Substitutions in a minibinder against transcription elongation factor GreAB

Target, GreAB from an unclassified Flavobacterium (possibly one domain of the protein): MKPIVKQTDYSIITNIIQSLPYYKKTKEVELMLEELKKAYIIPDDDIKADIIQMYSRFEVEDVDSKKTFTLSITPPEMADFKEKKISIFSPLAVGLFGYGKGMTVEWMLPGGFKKLYIKSVFLQQAVK

Starting binder, a helical design of 64 residues: GLSEAEVKRLMELFQSEDPEVFKDPEVRELLRKLIREVGDLDYLELFMMKTAWPAIVEVYREMQ

Here is the predicted structure of the unmutated complex.
């Protein structure tokens, strides 16, 4: 299965990566680039809101533990664990970006492989 | 609790690719404070790059 990424998100993410100093080009940044190379890049008007995109709020379930988390994806500088905002370059975001409601993704998180079920997705706009 | 400056510092540490930063006693004390305040390692894992994970697990285990 290939991720689905709208044109503006593709442009935003690649511009962020190009502006990173060399020492911030982590393994996760390189994995995000690899995922974007696989992706179907589509016009913004064609993407459905139930696909995880920049600023999406979503619910994800760890299939094995049944534990559920509600999070949103942001650019790195907006990430904040108290606000439940993960960086676009976090391992979780790299694994889920471009996938949608009802899908299960198997992905390596820092603590090991997880089966992650996407329960819901809502698109949110950036806030100040 | 954690101050805004401490949360900002923790988010920077979570995104660090340099494991040597986690040897600093002040950083380790900040991780202890984080674990006391949040307490859910499964939740904290979601915000971390792979480099930070061994340090928080080690600190968590020391506190048990």
């Amino acid at each position: 299965m290939k991720p689905i990424v709208k044109q503006t998100d593709y442009s935003i993410i690649t511009n962020i990566i190009q502006s990173l100093p060399y020492y911030k080009k982590t393994k996760e940044v390189e994995l995000m680039l690899e995922e974007l190379k696989k992706a179907y890049i589509i016009p913004d008007d064609d993407i459905k809101a139930d696909i995880i995109q920049m600023y999406s709020r979503f619910e994800v379930e760890d299939v094995d533990s049944k534990k559920t988390f509600t999070l949103s994806i942001t650019p790195p500088e907006m990430a904040d664990f108290k606000e439940k905002k993960i960086s676009i370059f976090s391992p979780l975001a790299v694994g889920l970006f471009g996938y949608g409601k009802g899908m299960t993704v198997e992905w390596m998180l820092p603590g090991g492989f997880k089966k992650l079920y996407i329960k819901s997705v809502f698109l949110q706009q950036a806030v100040k | 609790g954690l101050s805004e400056a401490e949360v900002k510092r923790l988010m920077e540490l979570f995104q660090s690719e340099d494991p040597e930063v986690f040897k600093d006693p002040e950083v380790r004390e900040l991780l202890r404070k984080l674990i006391r305040e949040v307490g859910d390692l499964d939740y904290l894992e979601l915000f971390m790059m792979k480099t930070a994970w061994p340090a928080i697990v080690e600190v968590y285990r020391e506190m048990q």

The site on the target included strand residues Lys67, Phe69, Leu71 and Lys84 to Ile86, loops spanning Ala79 to Lys82 and Pro110 to Gly111, and helical residues Glu28, Pro91 and Leu92. All structures and binding effects described here came from computation, and none was measured. Each candidate was built on the incumbent, the best design so far, and its substitutions were kept only if it was predicted to bind better.

1. Y43L replaced binder Tyr43 in helix 4, which lay against target Phe69 and hydrogen-bonded to the backbone of target Phe81. The candidate was predicted to underperform the incumbent by far. Leucine still reached Phe69 but lost the bond, and binder Leu10 and Phe14 left Phe81. Tyrosine's length and hydroxyl probably tied these parts of the site together.

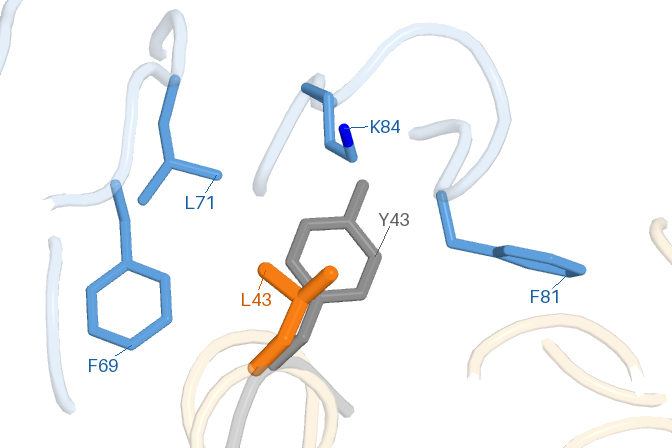
Y43L with target Phe69, Leu71, Phe81 and Lys84; in close-ups the old side chain is gray, the new one orange and the target's residues blue. These views use one predicted model apiece and draw its polar contacts as dashes; the description keeps to bonds found in a majority of the models.

2. E45L replaced binder Glu45 in helix 4, which rested on target Pro110 and hydrogen-bonded to the backbone of target Gly111. Afterward, the modelled binder held on much more loosely than the incumbent. No reliable binding arrangement emerged. Leucine's side chain cannot hydrogen-bond, which may have mattered beside this loop.

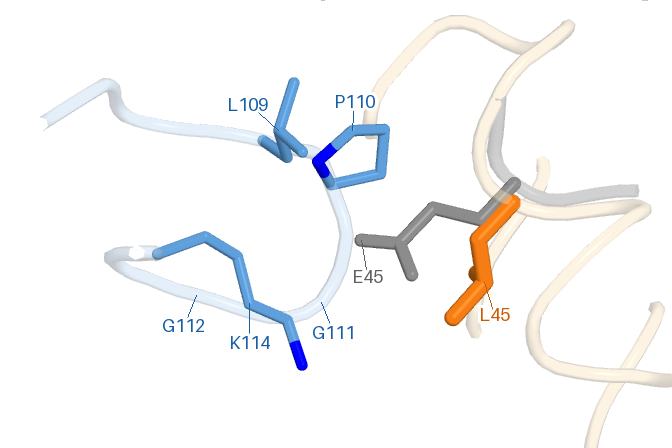
E45L with target Leu109 through Gly112 and Lys114.

3. F47I replaced binder Phe47 in helix 4, which sat among target Leu71, Asp80, Phe81 and Lys84 to Ile86. It seemed from the prediction that the variant bound far less strongly than the incumbent. Isoleucine reached only Phe81 and Ile86, suggesting that a shorter, branched side chain could not fill the ring's space.

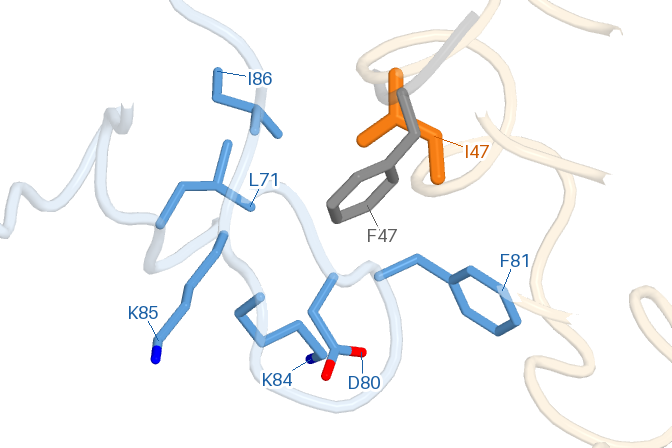
F47I with target Leu71, Phe81, Lys84 and Ile86.

4. L10K, E45M and M48K were made together. Binder Leu10 in helix 1 had touched target Phe81, Glu45 had bonded to the target's Pro110 loop, and loop residue Met48 had grazed target Pro91 and Pro110. What followed for predicted binding was severe impairment. The binder could not be placed reliably. Charge beside Phe81 or the missing hydrogen bond could have contributed, but neither was isolated.

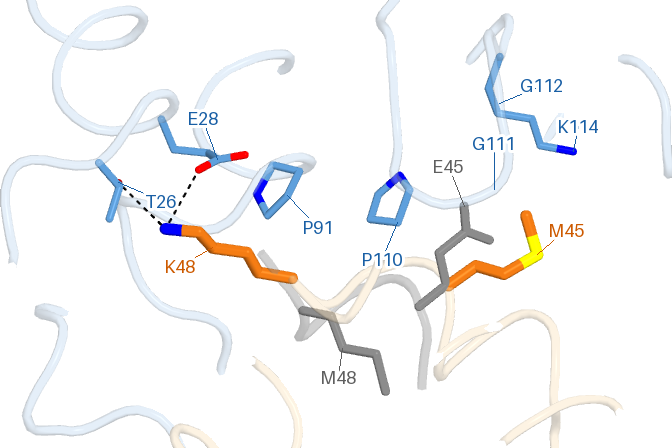
E45M and M48K with target Pro91, Pro110, Gly111 and Lys114.

5. L34A shortened binder Leu34 in helix 3, which touched target Phe81. By the calculation, this probably left the binder binding more tightly, and the candidate became the incumbent. Alanine made no lasting contact, but binder Leu44 now met Phe81 and binder Glu37 formed a salt bridge with target Lys82. Removing bulk may have let the helices settle around that loop.

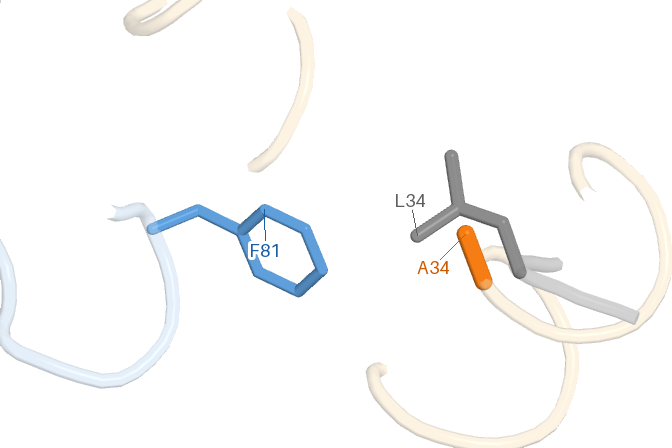
L34A with target Phe81.

6. Q15M, M49P and W53Y came together. Binder Gln15 in helix 1 had skimmed target Pro76, Ala79 and Ser87; loop residue Met49 had met target Glu28, Phe89 and Ser90; and Trp53 in helix 5 had covered target Pro110 and Gly111. The candidate was predicted to fall far short of the incumbent. No dependable complex resulted. Proline may have distorted the binder's loop, though its effect could not be separated.

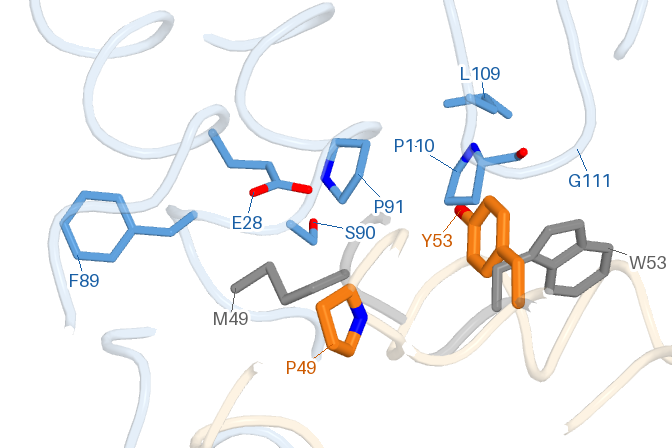
M49P and W53Y, laid onto the earlier design's pose, with target Glu28, Phe89, Ser90, Pro110 and Gly111.

7. E37S replaced binder Glu37 in helix 3, the salt-bridge partner of target Lys82. Afterward, the modelled binder held on about as tightly as the incumbent, which stayed. Serine made no persistent contact, so the bridge seemed dispensable, as solvent-exposed ion pairs often are.

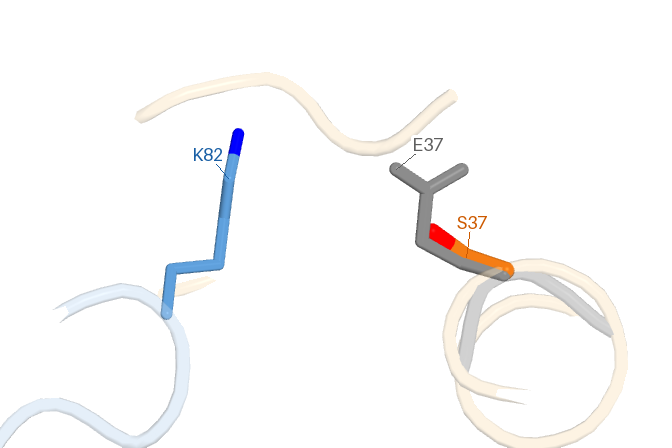
E37S with target Lys82.

8. K33R, M49G and P54D were combined. Binder Lys33 in helix 3 and Pro54 in helix 5 had no regular target partners, while Met49 met target Glu28, Phe89 and Ser90. The variant appeared in the prediction to bind more strongly, and all three substitutions entered the incumbent. Arg33 and Asp54 also lacked partners, and Gly49 only brushed the target. Binder Lys50 traded its backbone bond to target Glu28 for contact with target Pro110, and the backbone of binder Leu2 bonded to target Lys82. Glycine may have eased the turn into helix 5, but no single substitution could be credited.

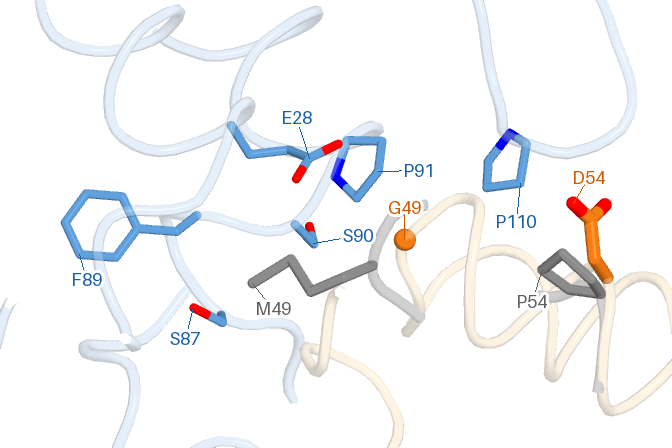
M49G and P54D with target Glu28, Phe89, Ser90, Pro91 and Pro110.

9. M48Y replaced binder Met48, which lightly touched target Pro91 and Pro110. The computed consequence for binding was heavy impairment. Tyrosine touched the same prolines just as lightly, while binder Leu44 lost target Phe81 and binder Phe47 lost target Leu71. Its own contacts did not explain the result; the ring may have displaced helix 4.

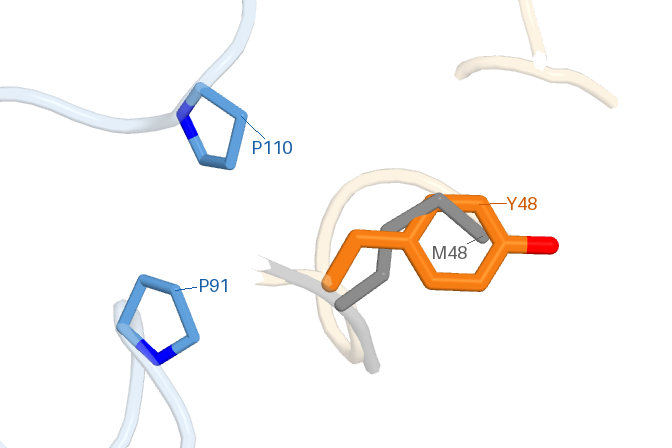
M48Y with target Pro91 and Pro110.

10. L46E replaced binder Leu46 in helix 4, which nestled against target Phe69 and Leu92. This probably left the binder binding much less tightly, according to the model. Glutamate touched both residues and target Leu71 too, but burying a carboxylate among nonpolar side chains was likely costly.

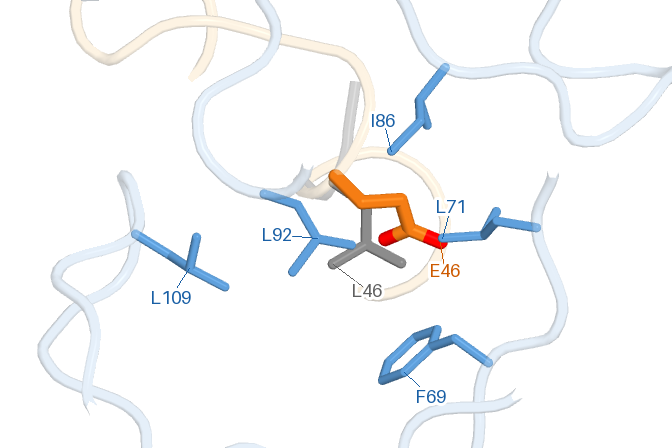
L46E with target Phe69, Leu71 and Leu92.

11. E45K, M48A and K50S altered three binder residues beside target Pro110: Glu45, which also bonded to target Gly111; the lightly touching Met48; and Lys50 in helix 5. The candidate was predicted to underperform the incumbent. Lys45 kept Pro110, lost the bond and sat near the like-charged target Lys114, while Ala48 and Ser50 only skimmed the surface. Repulsion was a plausible but unisolated cause.

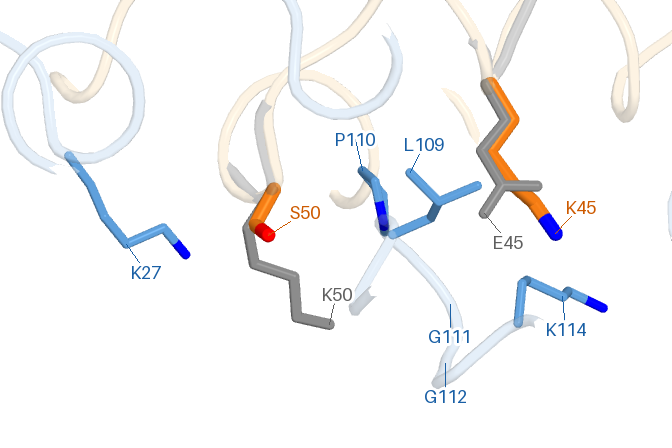
E45K and K50S with target Lys27, Pro110, Gly111 and Lys114.

12. V7F enlarged binder Val7 in helix 1, which touched target Phe81 and Lys82. Afterward, the binder's computed hold was far looser than the incumbent's. Phenylalanine kept both contacts, but binder Leu2 lost Phe81 and its bond to Lys82. The ring probably crowded its neighbor out.

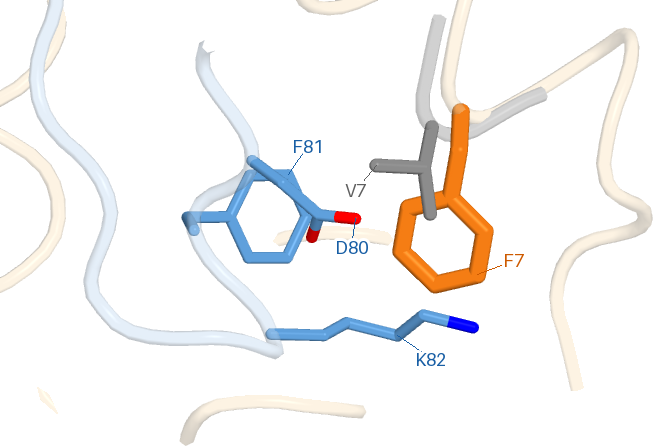
V7F with target Asp80, Phe81 and Lys82.

13. A34G trimmed binder Ala34, which made only glancing contact with target Phe81. The variant seemed in the model to bind about as strongly as the incumbent, so alanine stayed. Glycine made no lasting contact, and binder Leu2 lost its bond to target Lys82. Neither the methyl group nor that bond appeared essential.

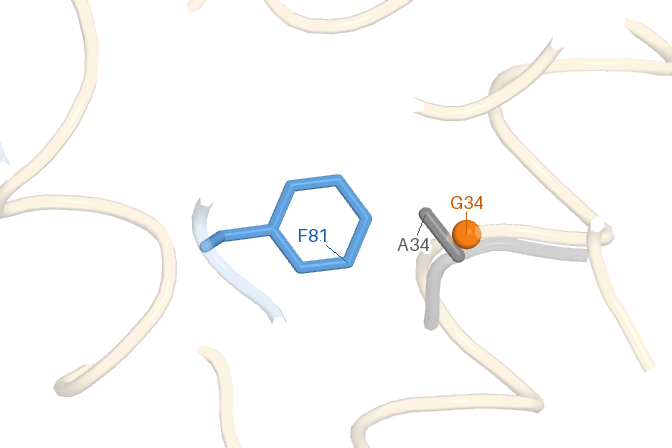
A34G with target Phe81.

14. W53Y, this time alone, replaced the binder ring covering target Pro110 and Gly111. What followed for predicted binding was no net effect, and tryptophan was retained. Tyrosine kept both contacts, and binder Lys50 gained a bond to the Pro110 backbone. Either flat ring apparently suited this loop. That pointed to the other substitutions in candidate 6, although the incumbent had since changed.

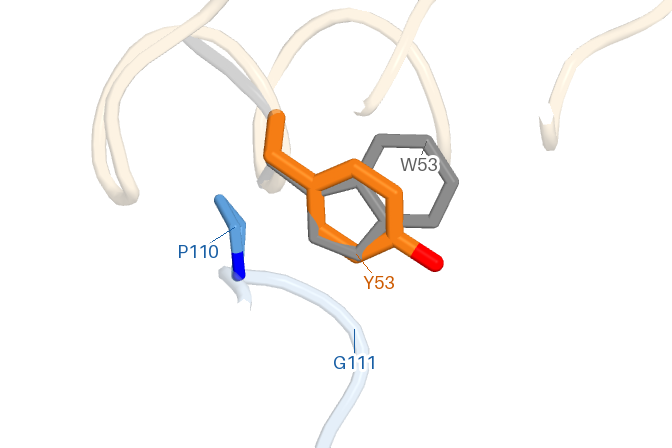
W53Y with target Pro110 and Gly111.

15. E17W, E37R and M48I were made together. Binder loop residue Glu17 had touched target Thr26 and bonded to the backbone of target Lys27, near the like-charged target Glu28. Binder Glu37 had paired with target Lys82, and Met48 had grazed the target prolines. The prediction was that the binder probably bound much less tightly. Trp17 and Arg37 found no stable partners, and binder Glu45 lost target Pro110. Given candidate 7, the lost salt bridge alone was an unlikely explanation.

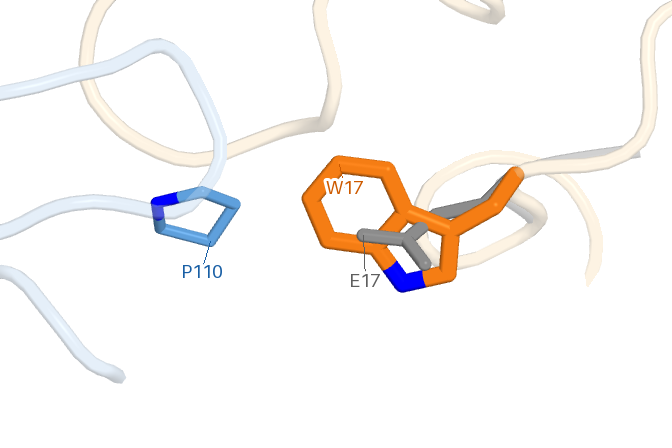
E17W, with the old binder laid onto the new pose, and target Pro110.

16. L2F, L44Q and F47Y changed three binder residues touching target Phe81: Leu2 in the opening loop, Leu44 in helix 4, and Phe47, which also met target Leu71 and Lys84 to Ile86. The candidate was predicted to trail the incumbent badly. Phe2 stayed on Phe81, but Gln44 and binder Val7 left it. Tyr47 bonded to the Phe81 backbone, while binder Tyr43 lost its own bond there. Together, the substitutions seemed to disturb the enclosure around Phe81.

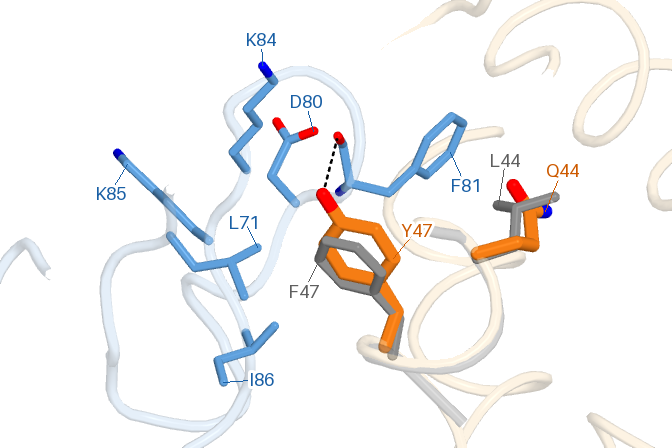
F47Y and L44Q with target Leu71, Phe81, Lys84 and Ile86.

17. E17S, E37F and F47E replaced binder Glu17 beside target Thr26 and Lys27, Glu37 beside target Lys82, and Phe47 between target Leu71, Phe81 and Ile86. Afterward, the modelled binder held on far more loosely than the incumbent. No trustworthy placement was found. Charge in the ring's largely nonpolar space was a likely contributor, though not isolated.

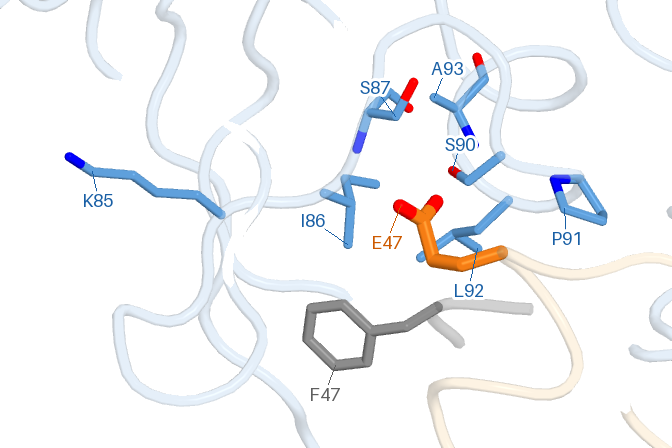
F47E, laid onto the earlier design's pose, with target Ile86, Ser90, Pro91 and Leu92.

18. E45H replaced binder Glu45 at target Pro110 and Gly111. The variant seemed by computation to bind about as strongly as the incumbent, which was kept. Histidine preserved the Pro110 contact and the Gly111 backbone bond, and also lay against Gly111 and target Leu109. Compared with leucine, this suggested that hydrogen bonding mattered more than negative charge.

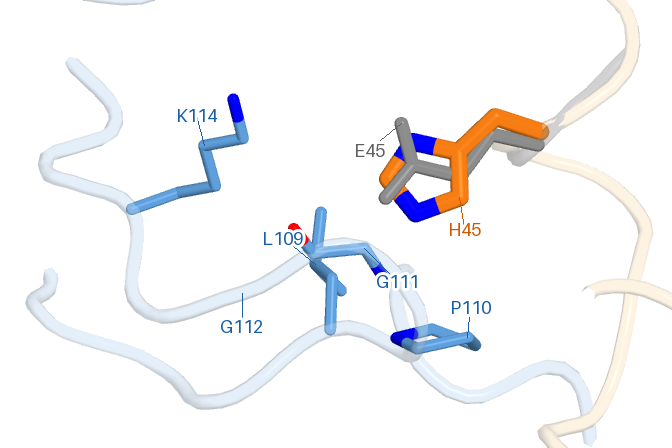
E45H with target Leu109 through Gly112 and Lys114.

19. F47D replaced binder Phe47, seated against target Leu71, Phe81 and Lys84 to Ile86. The predicted result was a large impairment of binding. The binder shifted, and aspartate bonded instead to target Ser90 and the backbone of target Leu92. These polar contacts apparently could not compensate for the lost ring.

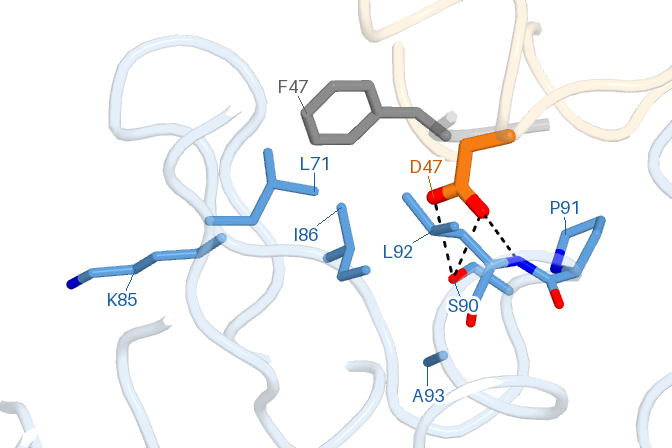
F47D with target Leu71, Ile86, Ser90 and Leu92.

The overall best was candidate 8, carrying K33R, L34A, M49G and P54D. It had a confidently modelled interface and was predicted to bind better than the starting design.

Final binder: GLSEAEVKRLMELFQSEDPEVFKDPEVRELLRRAIREVGDLDYLELFMGKTAWDAIVEVYREMQ

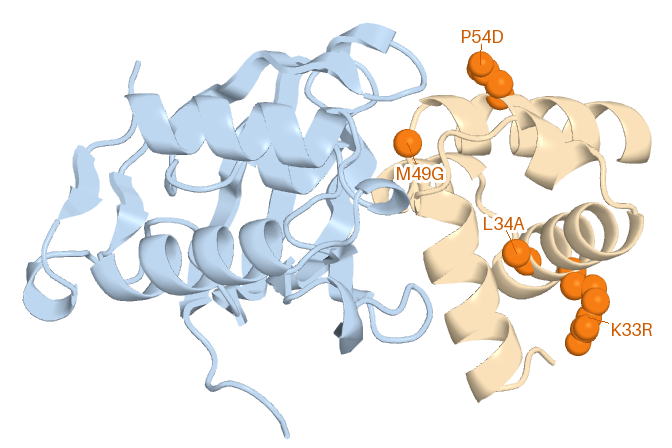
The final complex, with the target pale blue, the binder pale orange and side chains differing from the start as orange spheres.

For this target, the predictions favored a close nonpolar enclosure around target Phe81, formed by binder Leu2, Val7, Leu10, Met11, Phe14, Val38 and Leu44. They favored modest size at binder position 7 and alanine or glycine at 34. Helix 4 carried much of the interface: Tyr43 for its bond to the target Phe81 backbone, Leu46 against target Phe69 and Leu92, and Phe47 between target Leu71, Phe81 and Ile86.

At the target's Pro110 loop, the predictions favored glutamate or histidine at binder position 45 to bond with the Gly111 backbone, and accepted either tryptophan or tyrosine at 53. Binder Gly49, Arg33 and Asp54 were favored only as a set. The salt bridge from binder Glu37 appeared optional, while those from binder Asp40 and Asp42 to target Lys67 went untested. The predictions argued against acidic residues at binder positions 46 and 47, aliphatic replacements at 43, 45 and 47, and aromatic bulk at 7 and 48.